Fitting a nanobody to a DUF1036 protein

How can one binder cover an oily surface while also satisfying the charges beside it? That is the problem posed by this site on a DUF1036 domain-containing protein from an Actinomycetes bacterium. Its aromatic and sulfur-containing side chains prefer to be hidden from water, while its acidic ones need water or a polar partner.

Target sequence: MGLYFKNATVSPIWVIYGYESPGCEGGVDWAKKGWYQIMPASTVKVWSGWAGGDCWMYYAEDDFGHVWAGPYNTFVPWSNFDWCWNTASTSGKNIGMKIFCLDWDTMDHTKILTL

Starting nanobody (VHH) sequence: DVQLVESGGGLVQAGGSLRVSCAASGRTLIIFATGWFRQAPGKEREFVAAIRRSDGSTYYADSVKGRFTISRDSAKNTVYLQMNSLKPEDTAVYYCAADSNPLITLRQFAKDPDYWGQGTQVTVSS

Co-folded model of the target and the binder:
């Protein structure tokens, strides 16, 4: 069981993901967590529970200017973190996340990152 | 896509109660807030009440606070508006609305939701 990201590219990818977190500080019931480094052809587990019946967000980048980005903007630090969505600091950047939603009967899911 | 279908409208005496329902179908997992607006003849559509999916928190227009209650049955993708102590000025077409923004606040929902139902008529007689 769980949520996974697979790097189907030839370069390392760094991933952050967003998850629903009811009651999180800052008035938005989402949290964000990263960074997960995924080597080429490798898969990383980011969440251990049942993946279905929820929506998930993510952002990813490599060192060569490729991004996996979407319209849901948030601030993320350069270091590893597990923050409420509206948490920000002076050391990091703004990025936009993509969203995907999984049917309730999906026990686990792998988001495959390709170019 | 998302479809919203209202039901339960009708004629009721002043001081009475009525419950309207909104059934969502289609890609309902993308709905993060649901609520009600109403439009009386010759007036602009106005916000009534909303509920947020994530925590079930609610937000009401001042004109209905204490009289109306929004609730949900997540097993059926249905949102309810219980209207008590009805007044003739509550007469309107009641529209269900929903929003697909995962970061939605209920105050933003009250301004511009992105999915709408067809409406159900509520008439309060004196």
């Amino acid at each position: 069981m769980g949520l996974y990201f697979k790097n189907a590219t030839v370069s390392p990818i760094w991933v952050i993901y967003g998850y629903e977190s009811p009651g999180c500080e800052g008035g938005v019931d989402w949290a964000k967590k990263g960074w997960y480094q995924i080597m080429p052809a490798s898969t990383v587990k980011v969440w251990s529970g049942w993946a279905g019946g929820d929506c998930w967000m993510y952002y990813a980048e490599d060192d060569f200017g490729h991004v996996w980005a979407g319209p849901y903007n948030t601030f993320v630090p350069w270091s590893n973190f597990d923050w409420c969505w509206n948490t920000a600091s002076t050391s990091g950047k703004n990025i936009g996340m993509k969203i995907f939603c999984l049917d309730w009967d999906t026990m686990d899911h792998t988001k495959i990152l390709t170019l | 896509d998302v479809q919203l279908v209202e039901s339960g409208g009708g004629l009721v005496q002043a001081g009475g109660s009525l419950r309207v329902s909104c059934a969502a179908s289609g890609r309902t997992l993308i709905i993060f807030a649901t609520g009600w607006f109403r439009q009386a003849p010759g007036k602009e559509r106005e916000f009534v009440a909303a509920i947020r999916r994530s925590d079930g928190s609610t937000y009401y227009a001042d004109s209905v606070k204490g009289r109306f209650t929004i609730s949900r049955d997540s097993a059926k993708n249905t949102v309810y508006l219980q209207m008590n102590s009805l007044k003739p000025e509550d007469t309107a077409v009641y529209y269900c609305a929903a929003d697909s923004n995962p970061l939605i606040t209920l105050r933003q929902f009250a301004k511009d939701p992105d999915y709408w139902g067809q409406g159900t008529q509520v008439t309060v007689s004196s």

Every structure and binding change here comes from computation, with nothing measured in the lab. Residues are numbered sequentially along each chain, not by an antibody scheme.

In the starting model, binder Pro102 and Leu103 in CDR3 and Phe32 in CDR1 gather around target Trp30. In CDR2, binder Arg52 and Arg53 form salt bridges with target Asp29 and Glu20, respectively. Each trial is compared with the baseline, the best design so far, and only mutations that improve on it are carried forward.

Looking at trial 1, which combines L29S, D55F and R107Y, the predicted binding verdict is unfavorable. In the baseline, binder Leu29 (CDR1) rests on target Gly53, binder Asp55 (CDR2) lies against the like-charged target Asp29, and binder Arg107 (CDR3) has no consistent partner. The variant cannot be placed reliably, and no single mutation can be blamed.

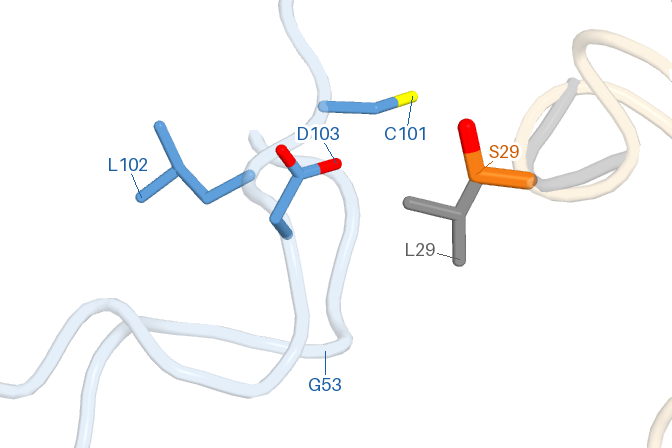
L29S, overlaid on the earlier pose, is shown with the old side chain gray, the new one orange, and target Gly53, Cys101, Leu102 and Asp103 blue. Dashes in these pictures mark polar contacts in a single prediction; the description keeps to bonds found in a majority of the models.

In trial 2, it would seem that L29S, I30R and D55G leave predicted affinity about where it was. Binder Ser29 gives up target Gly53 and only grazes Cys55 and Cys101. Next door, binder Arg30 brushes target Tyr72, Ile99 and Cys101, where isoleucine brushed only Cys101. Binder Gly55 skims target Pro22, and binder Ser54 loses its hydrogen bond to target Asp29. Relief of charge repulsion may offset these losses.

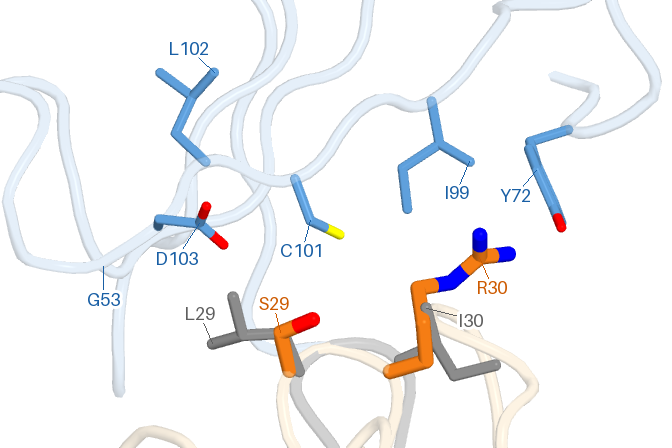
L29S and I30R are shown near target Gly53, Tyr72, Ile99 and Cys101.

On the prediction for trial 3, P102F would make binding much weaker. Binder Pro102 nestles among target Trp30, Met57, Tyr72 and Ile99, with its backbone hydrogen-bonded to Trp30. Phenylalanine yields no dependable model of the complex, perhaps because it changes both bulk and loop shape.

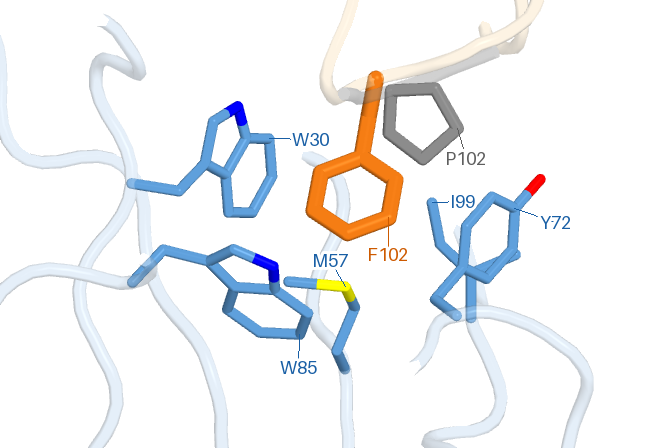
P102F is shown among target Trp30, Met57, Tyr72, Trp85 and Ile99.

Trial 4 changes the binder with F32I, D55I and L103R. The computed outcome is a steep decline. Binder Phe32 had covered target Trp30 and Cys55, binder Asp55 adjoined target Asp29, and binder Leu103 met target Trp30, Tyr72 and Trp85. The new arrangement is uncertain. Burying arginine's charge could be costly, as could losing the phenyl ring, but the effects cannot be separated.

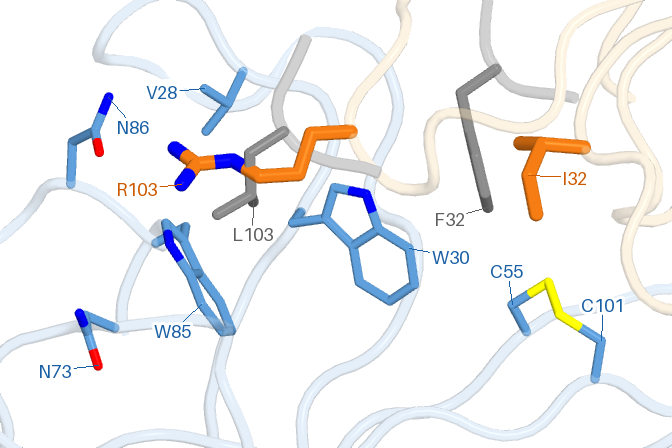
L103R and F32I are shown with target residues including Trp30, Cys55 and Trp85.

Predicted binding with P102L, in trial 5, worsens sharply. Leucine is hydrophobic enough for proline's place beside target Trp30 and Met57, yet no convincing fit emerges. Oiliness alone appears insufficient here.

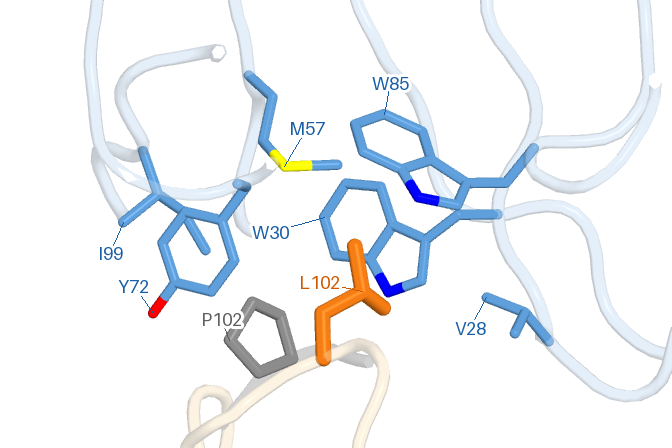
P102L is shown near target Trp30, Met57, Tyr72 and Ile99.

For I30Y in trial 6, the predicted verdict is favorable. Binder Ile30 scarcely reached target Cys101, whereas tyrosine lies against it and hydrogen-bonds to its backbone. A ring tipped with a hydroxyl plausibly suits a strand offering both nonpolar surface and an available backbone group. Although binder Asp55 no longer presses on target Asp29, I30Y joins the baseline.

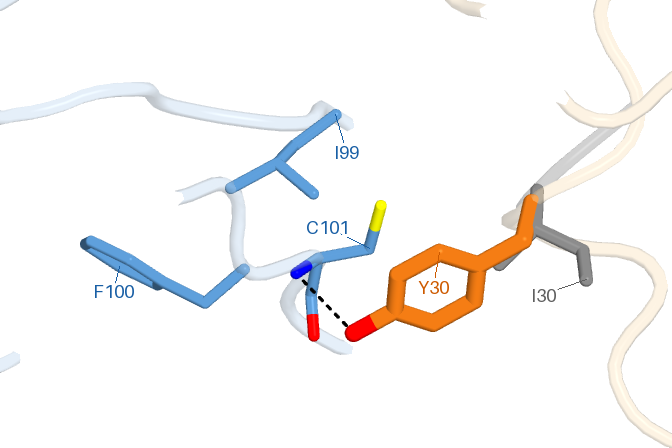
I30Y is shown beside target Ile99, Phe100 and Cys101.

In trial 7, R53S would seem to leave modelled affinity far lower. Short, neutral serine cannot replace the salt bridge from binder Arg53 to target Glu20. Binder Tyr30 also loses its hydrogen bond, and binder Phe32 loses a contact with target Ile99, suggesting that the bridge helps position CDR1 too.

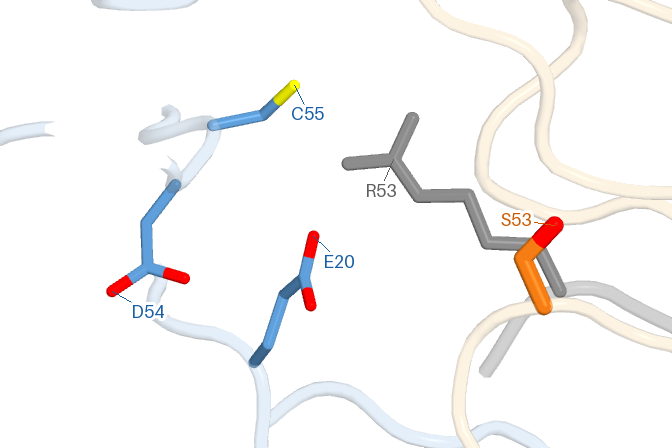
R53S is shown with target Glu20, Asp54 and Cys55.

As predicted in trial 8, P102V would make binding much weaker. Valine is close to proline in size, but the fit against target Trp30 and its neighbors gives way to an uncertain placement. Excess bulk therefore seems an incomplete explanation for this position's sensitivity.

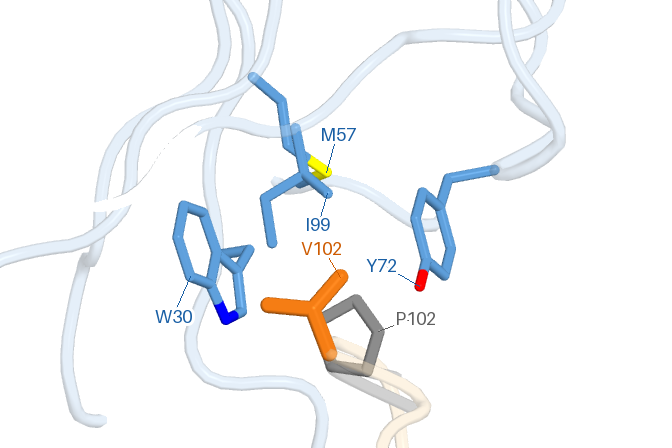
P102V is shown among target Trp30, Met57, Tyr72 and Ile99.

Trial 9 introduces Y30F, and the expected outcome for binding is a decline. The ring still meets target Cys101, but without the hydroxyl the backbone hydrogen bond disappears. This small difference suggests that the bond itself contributes.

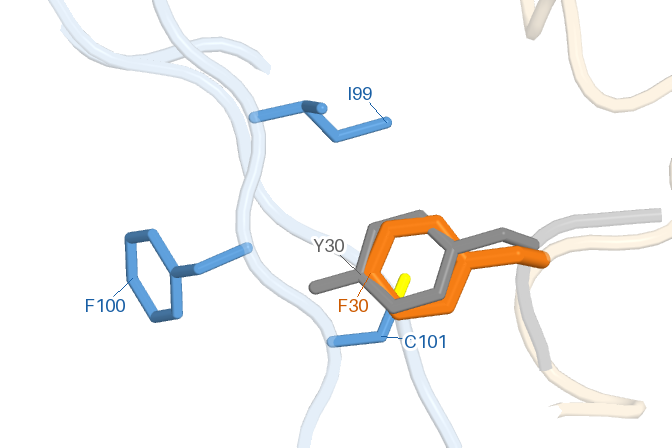
Y30F is shown beside target Ile99, Phe100 and Cys101.

Computed binding with Y30W, in trial 10, worsens. The binder's new tryptophan covers target Ile99 and Cys101 but lacks tyrosine's hydrogen bond. Binder Leu29 and Asp55 regain contact with target Gly53 and Asp29, respectively, while binder Phe32 loses target Ile99. The added packing apparently fails to repay the losses.

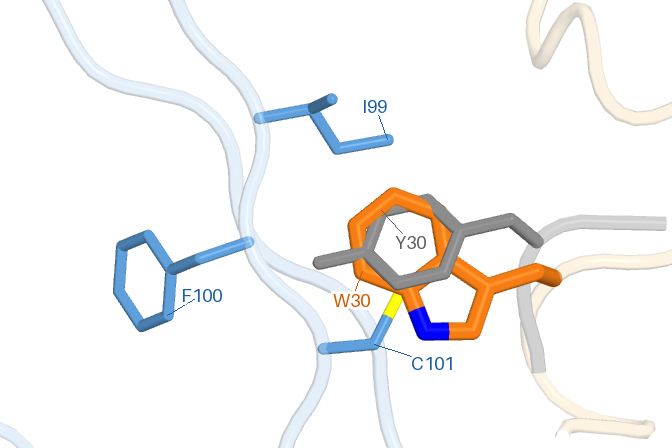
Y30W is shown against target Ile99, Phe100 and Cys101.

Looking at R52K in trial 11, the modelled binding verdict is favorable. Binder Lys52 keeps the salt bridge to target Asp29 and drops arginine's hydrogen bond to the backbone of target Gly27. These contacts do not explain the gain. R52K enters the baseline.

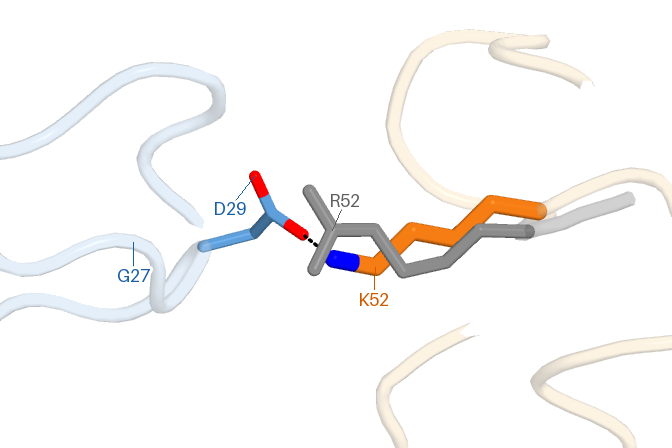
R52K is shown with target Gly27 and Asp29.

It would seem that F32Y, in trial 12, leaves predicted affinity far lower. The ring stays against target Trp30, Cys55 and Ile99 and adds a hydrogen bond to target Glu20, while binder Leu29 loses contact with target Asp103. The hydroxyl may be costly to bury or may shift CDR1, so a new hydrogen bond is no guarantee of improvement.

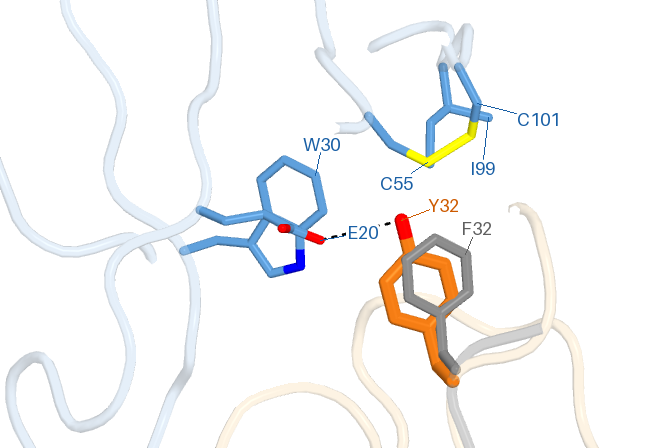
F32Y is shown among target Glu20, Trp30, Cys55 and Ile99.

On the prediction for trial 13, S54M, L103F and Q108S would make binding stronger. In CDR2, binder Met54 trades serine's hydrogen bond to target Asp29 for broader packing across target Glu20, Asp29 and Trp30. Binder Phe103 keeps leucine's aromatic partners and adds target Met57. Binder position 108, in CDR3, makes no lasting contact before or after. Fuller coverage around target Trp30 is a plausible cause, but the credit belongs to the set, which joins the baseline.

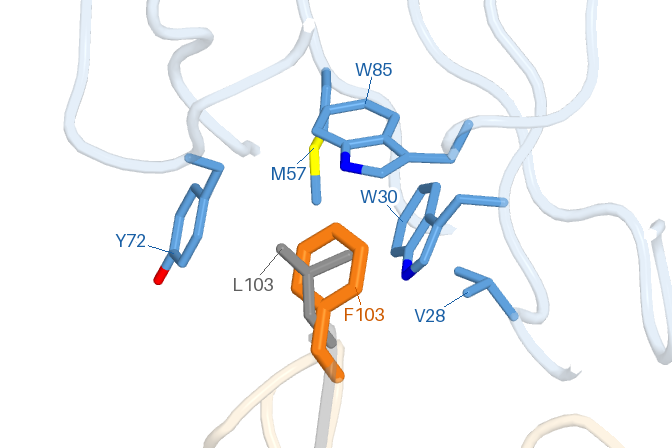
L103F is shown with target Val28, Trp30, Met57, Tyr72 and Trp85.

Trial 14 makes the mutation D55Y, and the predicted outcome is a large decline in binding. Tyrosine removes the negative charge near target Asp29 and settles against target Pro22. Both changes look helpful, so the contacts leave this result unexplained.

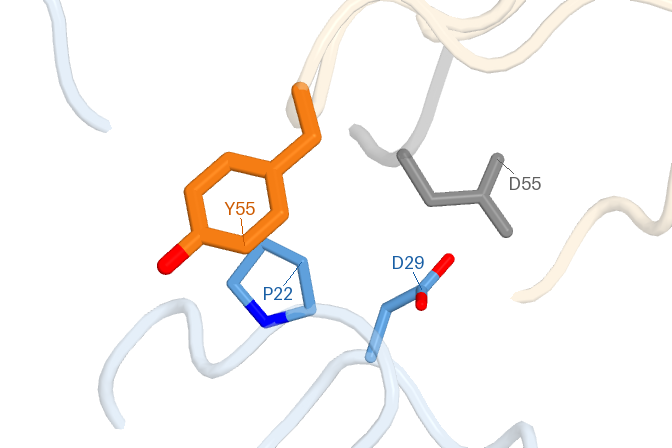
D55Y is shown near target Pro22 and Asp29.

Modelled binding with P102G, in trial 15, worsens greatly. Glycine removes the ring that met target Trp30, Met57, Tyr72 and Ile99, and the binder's position becomes unreliable. Since larger, similar-sized and smaller replacements all fare poorly, proline probably supplies both a matching shape and a backbone restraint.

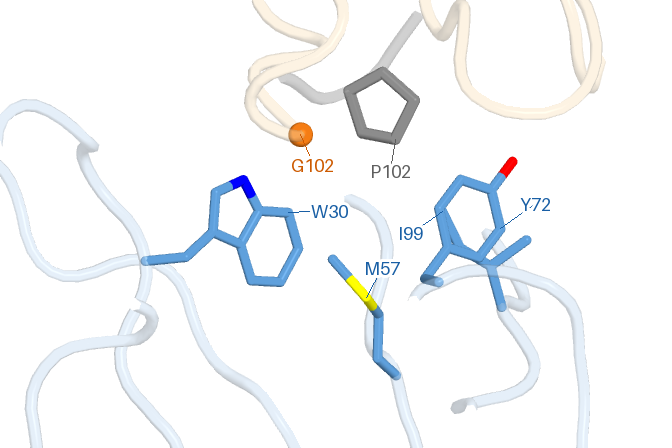
P102G is shown among target Trp30, Met57, Tyr72 and Ile99.

The best design overall carries I30Y, R52K, S54M, L103F and Q108S. It is predicted to bind far better than the starting nanobody, and its interface is modelled with confidence.

Final sequence: DVQLVESGGGLVQAGGSLRVSCAASGRTLYIFATGWFRQAPGKEREFVAAIKRMDGSTYYADSVKGRFTISRDSAKNTVYLQMNSLKPEDTAVYYCAADSNPFITLRSFAKDPDYWGQGTQVTVSS

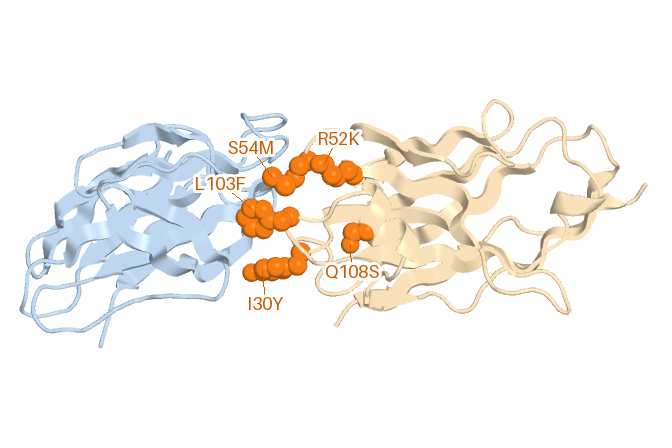
The final complex is shown with the target pale blue, the binder pale orange, and side chains that differ from the start as orange spheres.

The predictions favor a binder that covers the patch around target Trp30 with proline at 102 and phenylalanine at 32. Binder Met54 and Phe103 extend that coverage, though they are supported only as part of a combined change. Around this core, the models prefer tyrosine at binder position 30 to reach the backbone of target Cys101, lysine at 52 to pair with target Asp29, and arginine at 53 to pair with target Glu20. On the binder, they argue against replacing Pro102, removing the charge at 53, losing the hydroxyl at 30 or adding one at 32, and putting tyrosine at 55, however awkward the aspartate there may look.